The binder covered a stretch of target surface that ran from a helical patch of small polar and greasy side chains, past a lysine and an arginine, to a pocket lined with aromatics and glycines. The target was a DUF2478 domain-containing protein from Myxococcota, and the binder was a 65-residue minibinder.

Target sequence: MSSWSAIVGAPGTEKGRAAKKLAELLQARGLRVTGFVQEDVSDASGETVGWDIVSVSAPEKVGILARTSSEPDLCGYAFRAAGFAFAKELASESADVVIVGGVGKLEAAKQGHWPVLAELIARADGPHVVACIRDNCLSSVALALPDPLDYVELPCDDAALAELAERLSTALAKR

Starting binder: SFAIRVFKIRLEKTPFEDDEYDELKEILDLVVDAAENGSDDARRVAEAFVALFDLYSFKNDPYPY

A model of the two together, with the target as the first chain:
């Protein structure tokens, strides 16, 4: 089974930004990092109107995951099958570390990105997985997985992310 | 286990609005304590209660992430 770590936070704690920073720190240490983050899309008033899937390894590659809709799937948003398919493609790239940048209510119910996350962790000799997890979804998700190697709770400063990057780099070098 | 420890913290932080939720919280606390003592059956019950707890705790939460 592959090891995994978590970036945990409430809504608005910028889990995607923390994951991008962690990816940059791991890349600076010579690790291949792939996968995706979820970026909030906001309207002019600052209200979140959806999420985009953004490639970790090629940040210009962006796909729509969800937008507000009059016919919503969950919490007022409609989720796009093509967004989940794009995320799966990005998470399937060969790497030392794969970021699964969105684990929330859908994944707590074993939907959304859950099949990708579970399959990556179930692999023998797979990558280390970093999951961005909504704080109130962590218990459900963690019950369905082996214990994580490490985690960080948001909000945190860049020093905490740098310490996490060092711990992960050290742990992966021993493999 | 990490998941059980996380769930206990989640229970402590969750406000319940009525007596029905208070009773559910007490039952979940008992099941979590039993699961920490390593019973497979208690763990399965804990998993089911966490799923039920999600249904109640997500009810008024407008955020999917």
């Amino acid at each position: 089974m592959s090891s995994w770590s978590a970036i945990v936070g409430a809504p608005g704690t910028e889990k995607g930004r923390a994951a991008k920073k962690l990816a940059e720190l791991l890349q600076a240490r010579g690790l291949r990092v792939t996968g995706f983050v979820q970026e909030d899309v906001s309207d002019a008033s600052g209200e979140t109107v959806g999420w985009d899937i953004v490639s970790v390894s090629a940040p210009e590659k962006v796909g729509i995951l969800a937008r507000t809709s009059s016919e919503p799937d969950l919490c007022g948003y409609a989720f796009r099958a093509a967004g989940f398919a794009f995320a799966k493609e990005l998470a399937s790239e060969s790497a030392d570390v794969v970021i699964v940048g969105g684990v929330g209510k859908l994944e707590a119910a074993k939907q959304g990105h859950w099949p990708v996350l579970a399959e990556l962790i179930a692999r023998a000799d797979g990558p280390h997985v970093v999951a961005c997890i909504r704080d109130n979804c962590l218990s459900s998700v963690a019950l369905a997985l082996p214990d994580p190697l490490d985690y960080v709770e948001l909000p945190c400063d860049d020093a905490a992310l740098a310490e996490l990057a060092e711990r992960l780099s050290t742990a992966l070098a021993k493999r | 286990s990490f998941a059980i420890r996380v769930f206990k913290i989640r229970l402590e932080k969750t406000p319940f609005e009525d007596d029905e939720y208070d009773e559910l919280k007490e039952i979940l606390d008992l099941v979590v304590d039993a699961a920490e003592n390593g019973s497979d059956d208690a763990r399965r019950v804990a998993e089911a209660f966490v799923a039920l707890f999600d249904l109640y705790s997500f009810k008024n939460d407008p955020y999917p992430y």

The binder's first and third helices lay over target residues N136 to L143, and its C-terminal tail reached past target K105 and R134 into the pocket. All structures and outcomes here came from a computational model, so treat them as plausible but untested. Each variant was built on, and compared with, the best design so far (the template), and its swaps were kept only where I say so.

The predicted outcome of A46Q was an improvement. The alanine, on the binder's third helix, had no steady contact, and the glutamine only grazed target L143, while binder R43 lost its hydrogen bond to that residue's backbone. The contacts did not explain the gain, but this variant became the template.

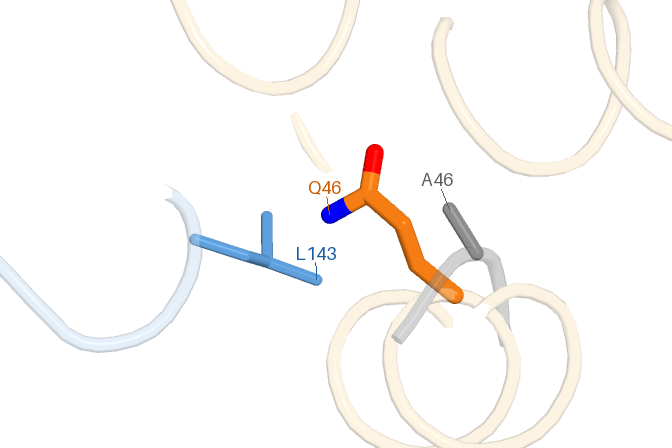
A46Q beside target L143, with the old side chain gray, the new one orange and target residues blue. Here and below, any dashes link polar atoms that lie close in one sampled model; only those that persist from model to model count as bonds in the text.

With F2E, F7M and D61V together, predicted binding went down sharply. The model found no convincing placement. In the template, F2 had covered the target around L138 and P148, F7 had rested on target S139, and D61 had formed salt bridges with target K105 and R134. No single swap could be blamed.

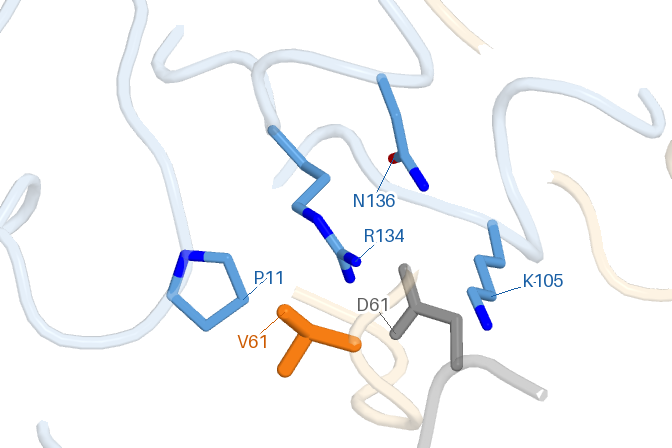
D61V with target P11, K105, R134 and N136.

Following A3P, D54M and Y63E, the target was predicted to be bound far worse. P3 still touched target A142 and L143, but M54 gave up the hydrogen bond to target S140, and E63 lost a backbone bond to target K105. Proline may also have disturbed the first helix.

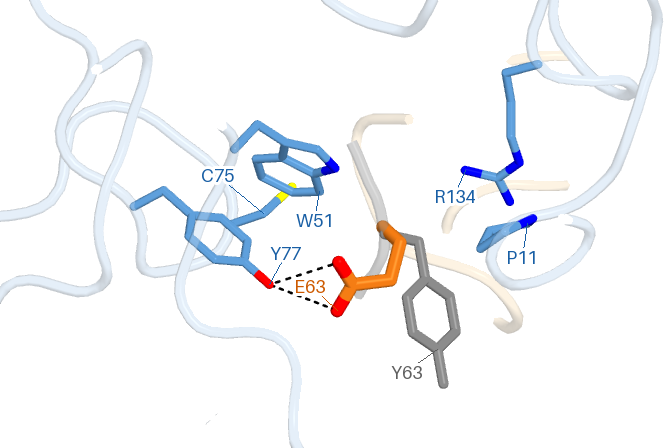
Y63E with target P11, W51, C75, Y77 and R134.

The variant carrying R10Q, Q46A and Y63K was classed as strongly affinity-reducing in the model. Q10 held target S139 but released the N136 backbone, and A46 undid the earlier swap. K63 put a positive charge near target K105 and R134, and binder D61 lost its salt bridge to K105. Any of these could have contributed.

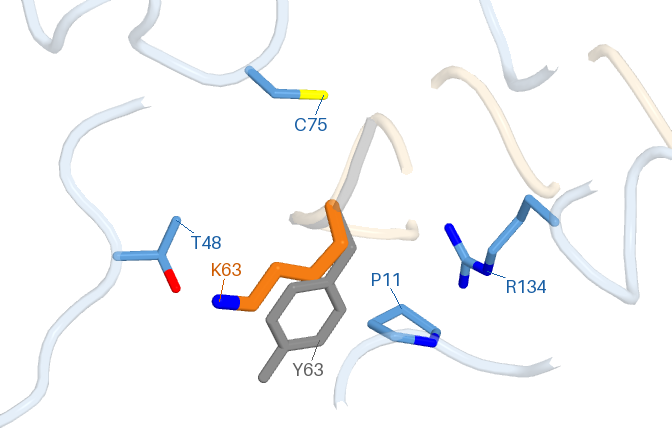
Y63K with target P11, T48, C75 and R134.

After I4F, D54Q and Y65A, the binder was expected to bind much less tightly. F4 made no lasting contact, and Q54 kept the bond to target S140. The tyrosine had filled the pocket at target Q38, W51 and F79, which alanine largely vacated, making it a likely but unproven culprit.

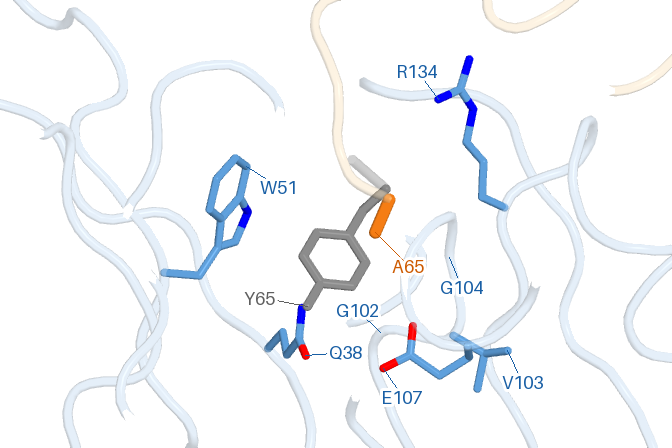
Y65A with target Q38, W51, G102, V103, G104, E107 and R134.

The computed result of F58Y was a loss. Both rings, on the third helix, sat against target K105, N136 and C137. The contacts offered no clear reason, though the added hydroxyl may have been costly to bury without a partner.

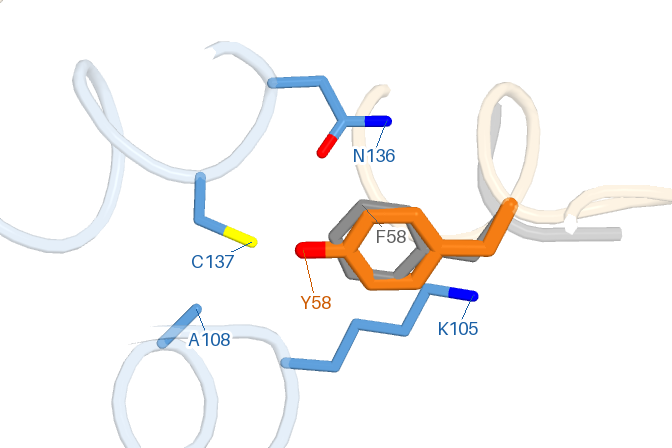
F58Y with target K105, A108, N136 and C137.

For D54S, modelled binding went down. Serine preserved the aspartate's hydrogen bond to target S140, so that bond alone was apparently not enough. The carboxylate's charge or reach may have mattered.

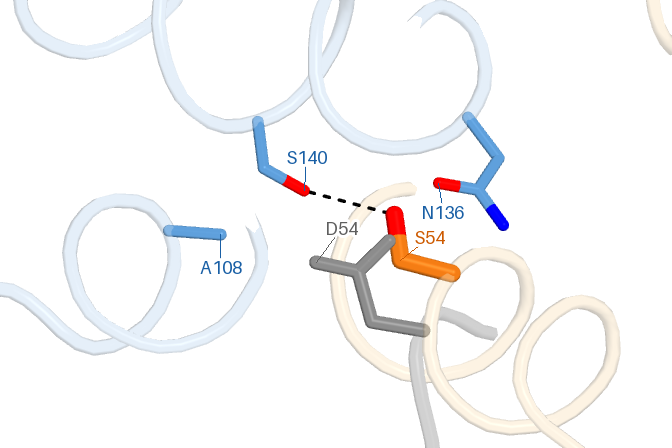
D54S with target A108, N136 and S140.

With A3D, the target was expected to be held far more weakly, and no reliable pose emerged. The alanine had faced target A142 and L143, a nonpolar patch that probably could not compensate a charged group for the water it would shed.

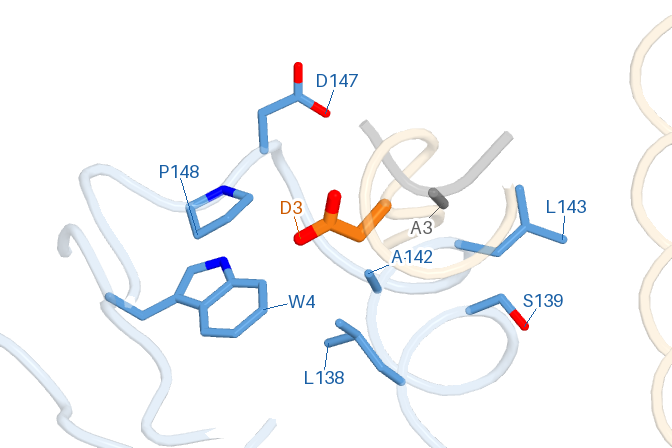
A3D, laid onto the earlier design's pose, with target L138, S139, A142 and L143.

The combination of A3M, I9Y and Y63E came out as strongly affinity-enhancing in the prediction. M3 laid a longer nonpolar side chain on target A142 and L143. Y9 packed against and hydrogen-bonded to target E153, where isoleucine had made no steady contact. E63 kept the tyrosine's contact with target P11 and its backbone bonds to K105 and R134, adding negative charge near those basic residues. Binder R10 also engaged target D135. All three swaps went into the new template.

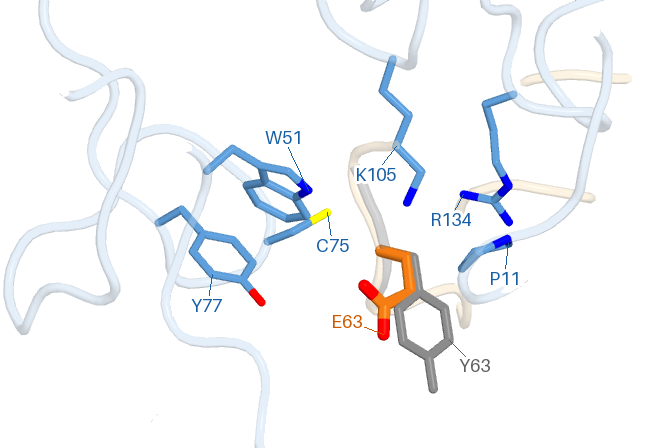
Y63E with target P11, W51, C75, Y77, K105 and R134.

Following M3A, the binder was predicted to bind much less tightly. Alanine still touched target A142 and L143, but binder V6 left A142 and binder Y9 let go of target E153. This reversal showed that methionine mattered in this template, perhaps by setting how the first helix sat.

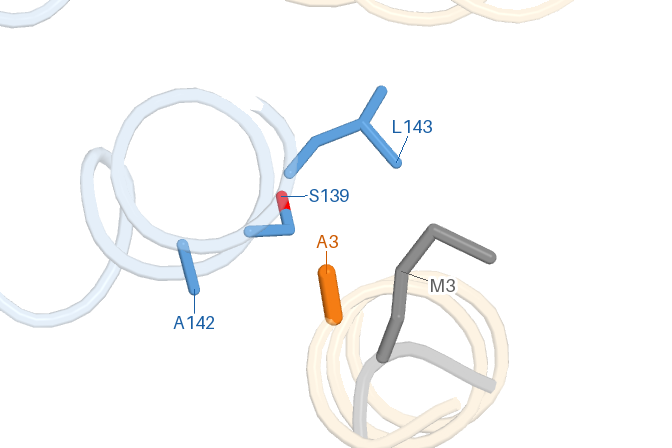
M3A with target S139, A142 and L143.

The modelled effect of Y65Q was a large loss. Glutamine hydrogen-bonded to target Q38 and touched W51, but gave up the packing on F79 and G102 to G104, along with the tyrosine's hydrogen bond to E107. The pocket seemed to need a broad ring.

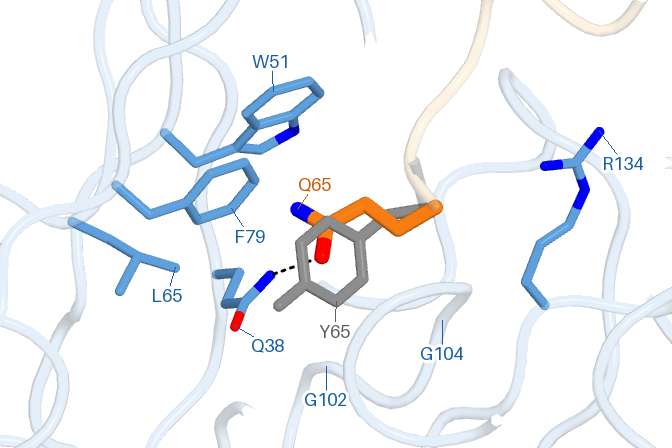
Y65Q with target Q38, W51, L65, F79, G102, G104 and R134.

On making F2V, R43N and E63R, computed binding fell steeply. V2 kept target D147 but lost A142 and P148, and N43 no longer reached target L143. R63 lost the backbone bond to target K105, and binder D61 lost its hold there too. That echoed the variant containing K63 and suggested charge repulsion, though neither swap was tested alone.

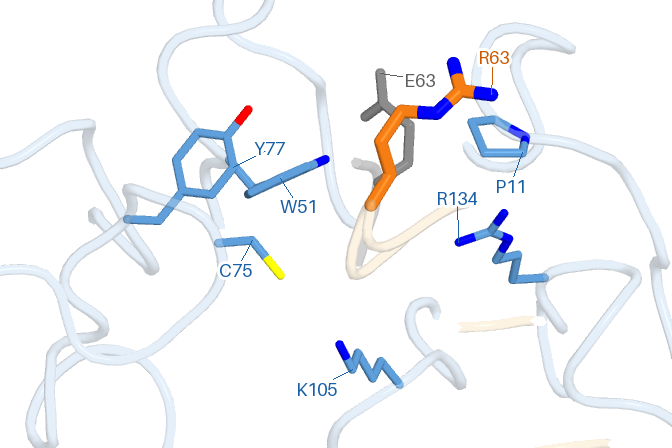
E63R with target P11, W51, C75, Y77, K105 and R134.

After V50A, the target was predicted to be bound worse. From the third helix, valine had spanned target S139, S140 and L143, whereas alanine reached only S140. The smaller side chain probably left a gap between the helices and the target.

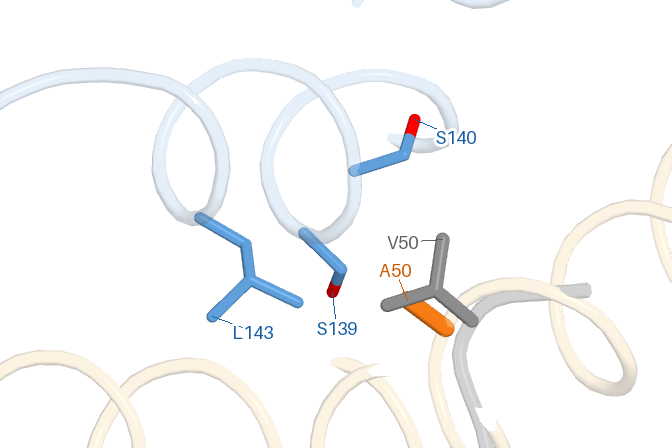
V50A with target S139, S140 and L143.

The model classed Y65R as affinity-reducing. Arginine packed on target Q38 and W51, bonded to the G102 backbone and formed a salt bridge with E107, but missed F79, V103 and G104. Its length and flat, charged end may explain why it cost less than glutamine.

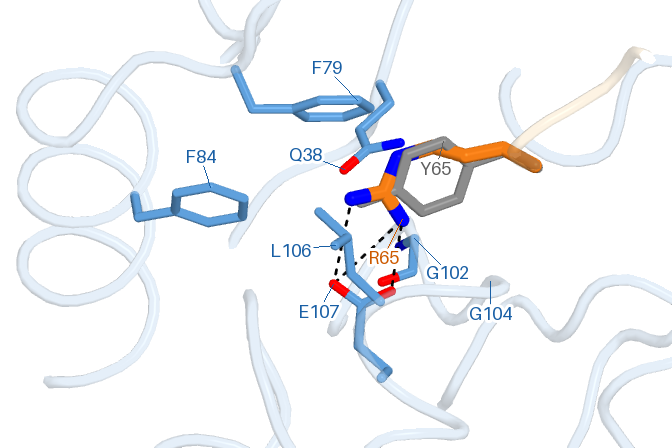
Y65R with target Q38, F79, F84, G102, G104, L106 and E107.

With F53L, the binder was expected to bind less tightly. The phenylalanine, also on the third helix, had rested on target N136, while leucine merely brushed S139. The ring's reach seemed useful, and first-helix contacts shifted without it.

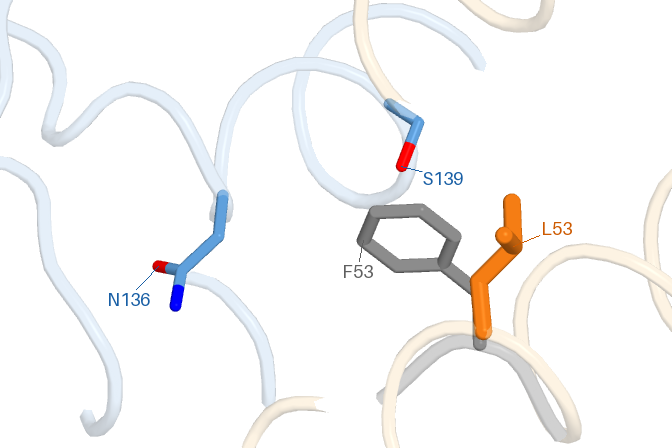
F53L with target N136 and S139.

The predicted outcome of R10Y was a large loss. Tyrosine found hydrogen bonds along the target's D135 to S139 stretch, but could not replace arginine's salt bridge to D135, and binder Y9 lost its bond to target E153. Charge pairing appeared to be worth more here than neutral contacts.

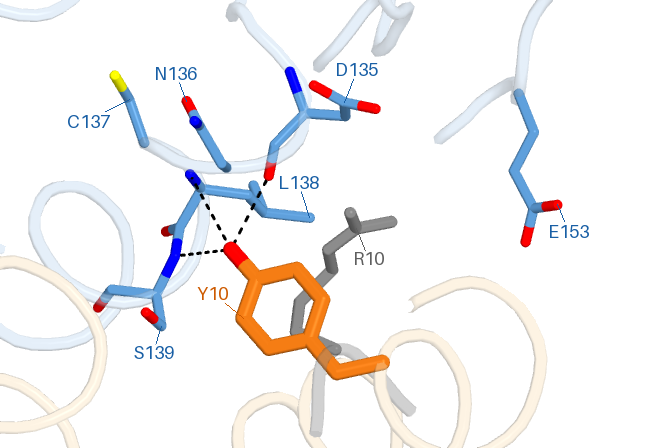
R10Y with target D135, N136, C137, L138, S139 and E153.

For F7T, predicted binding dropped sharply, leaving no trustworthy pose. The phenylalanine had packed only on target S139, which hardly explained so large an effect. The ring may also have supported the binder's own fold, and threonine is a poorer helix former.

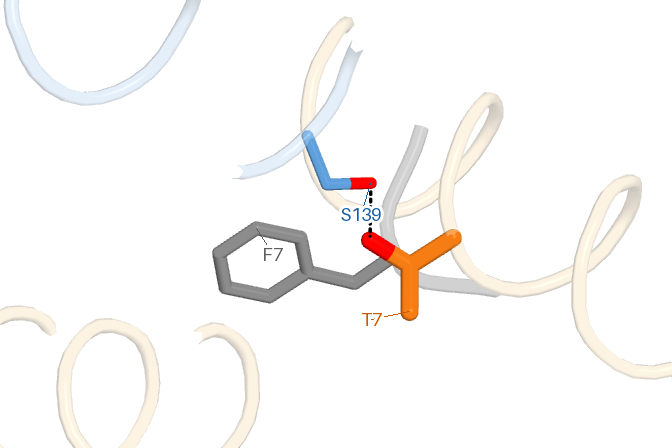
F7T beside target S139.

Following R10L, V50Y and E63Y, the target was expected to be bound far worse. The model could not settle on a placement. Leucine removed the charge facing target D135, Y50 put a bulky ring where valine had fitted against target S139, S140 and L143, and Y63 removed an acid from the tail. Their effects could not be separated.

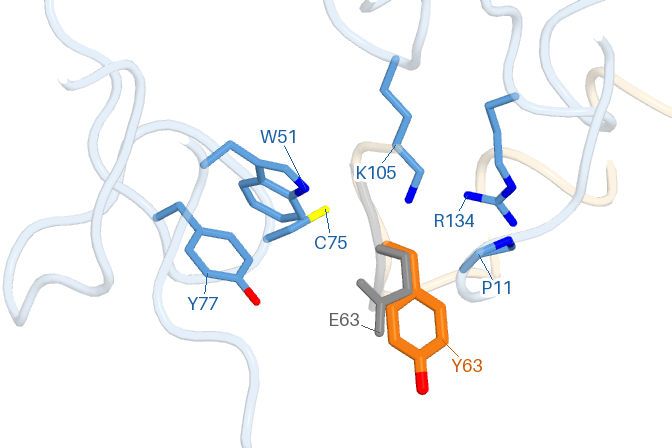
E63Y with target P11, W51, C75, Y77, K105 and R134.

D61P was predicted to be strongly affinity-reducing. In the tail, aspartate had paired with target K105 and R134 and hydrogen-bonded to N136. Proline offered only packing on target P11 and a backbone bond to R134. Binder F58 and P62 picked up backbone bonds to K105 as E63 lost its own, but these apparently could not replace the salt bridges.

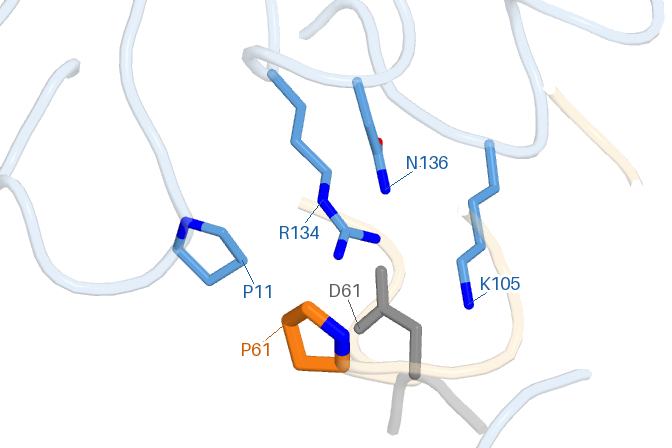
D61P with target P11, K105, R134 and N136.

The best design overall carried A3M, I9Y, A46Q and Y63E. It was predicted to bind far better than the starting binder, with a confidently modelled interface.

Final binder: SFMIRVFKYRLEKTPFEDDEYDELKEILDLVVDAAENGSDDARRVQEAFVALFDLYSFKNDPEPY

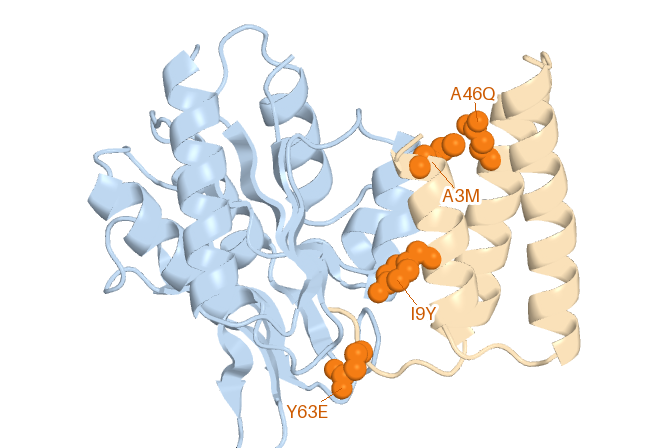
The final complex, with the target pale blue, the binder pale orange and side chains that differ from the start as orange spheres.

For this target, the predictions favored nonpolar cover over the helical patch: methionine at binder position 3 against target A142 and L143, valine at 50, and phenylalanines at 7, 53 and 58. Around that, they favored arginine at 10 for target D135, aspartate at 54 for target S140, and aspartate at 61 for target K105 and R134. In the aromatic pocket, tyrosine at 65 beat every alternative tried, beside a P64 that was never varied. Binder F2, Y9 and E63 also sat in the best interface, but their individual worth was never isolated.

The predictions argued against a negative charge at binder position 3, smaller side chains at 3, 7, 50 and 53, a hydroxyl at 58, and loss of the charges at 10, 54 and 61. More tentatively, they also disfavored a positive charge at 63, close to the target's lysine and arginine.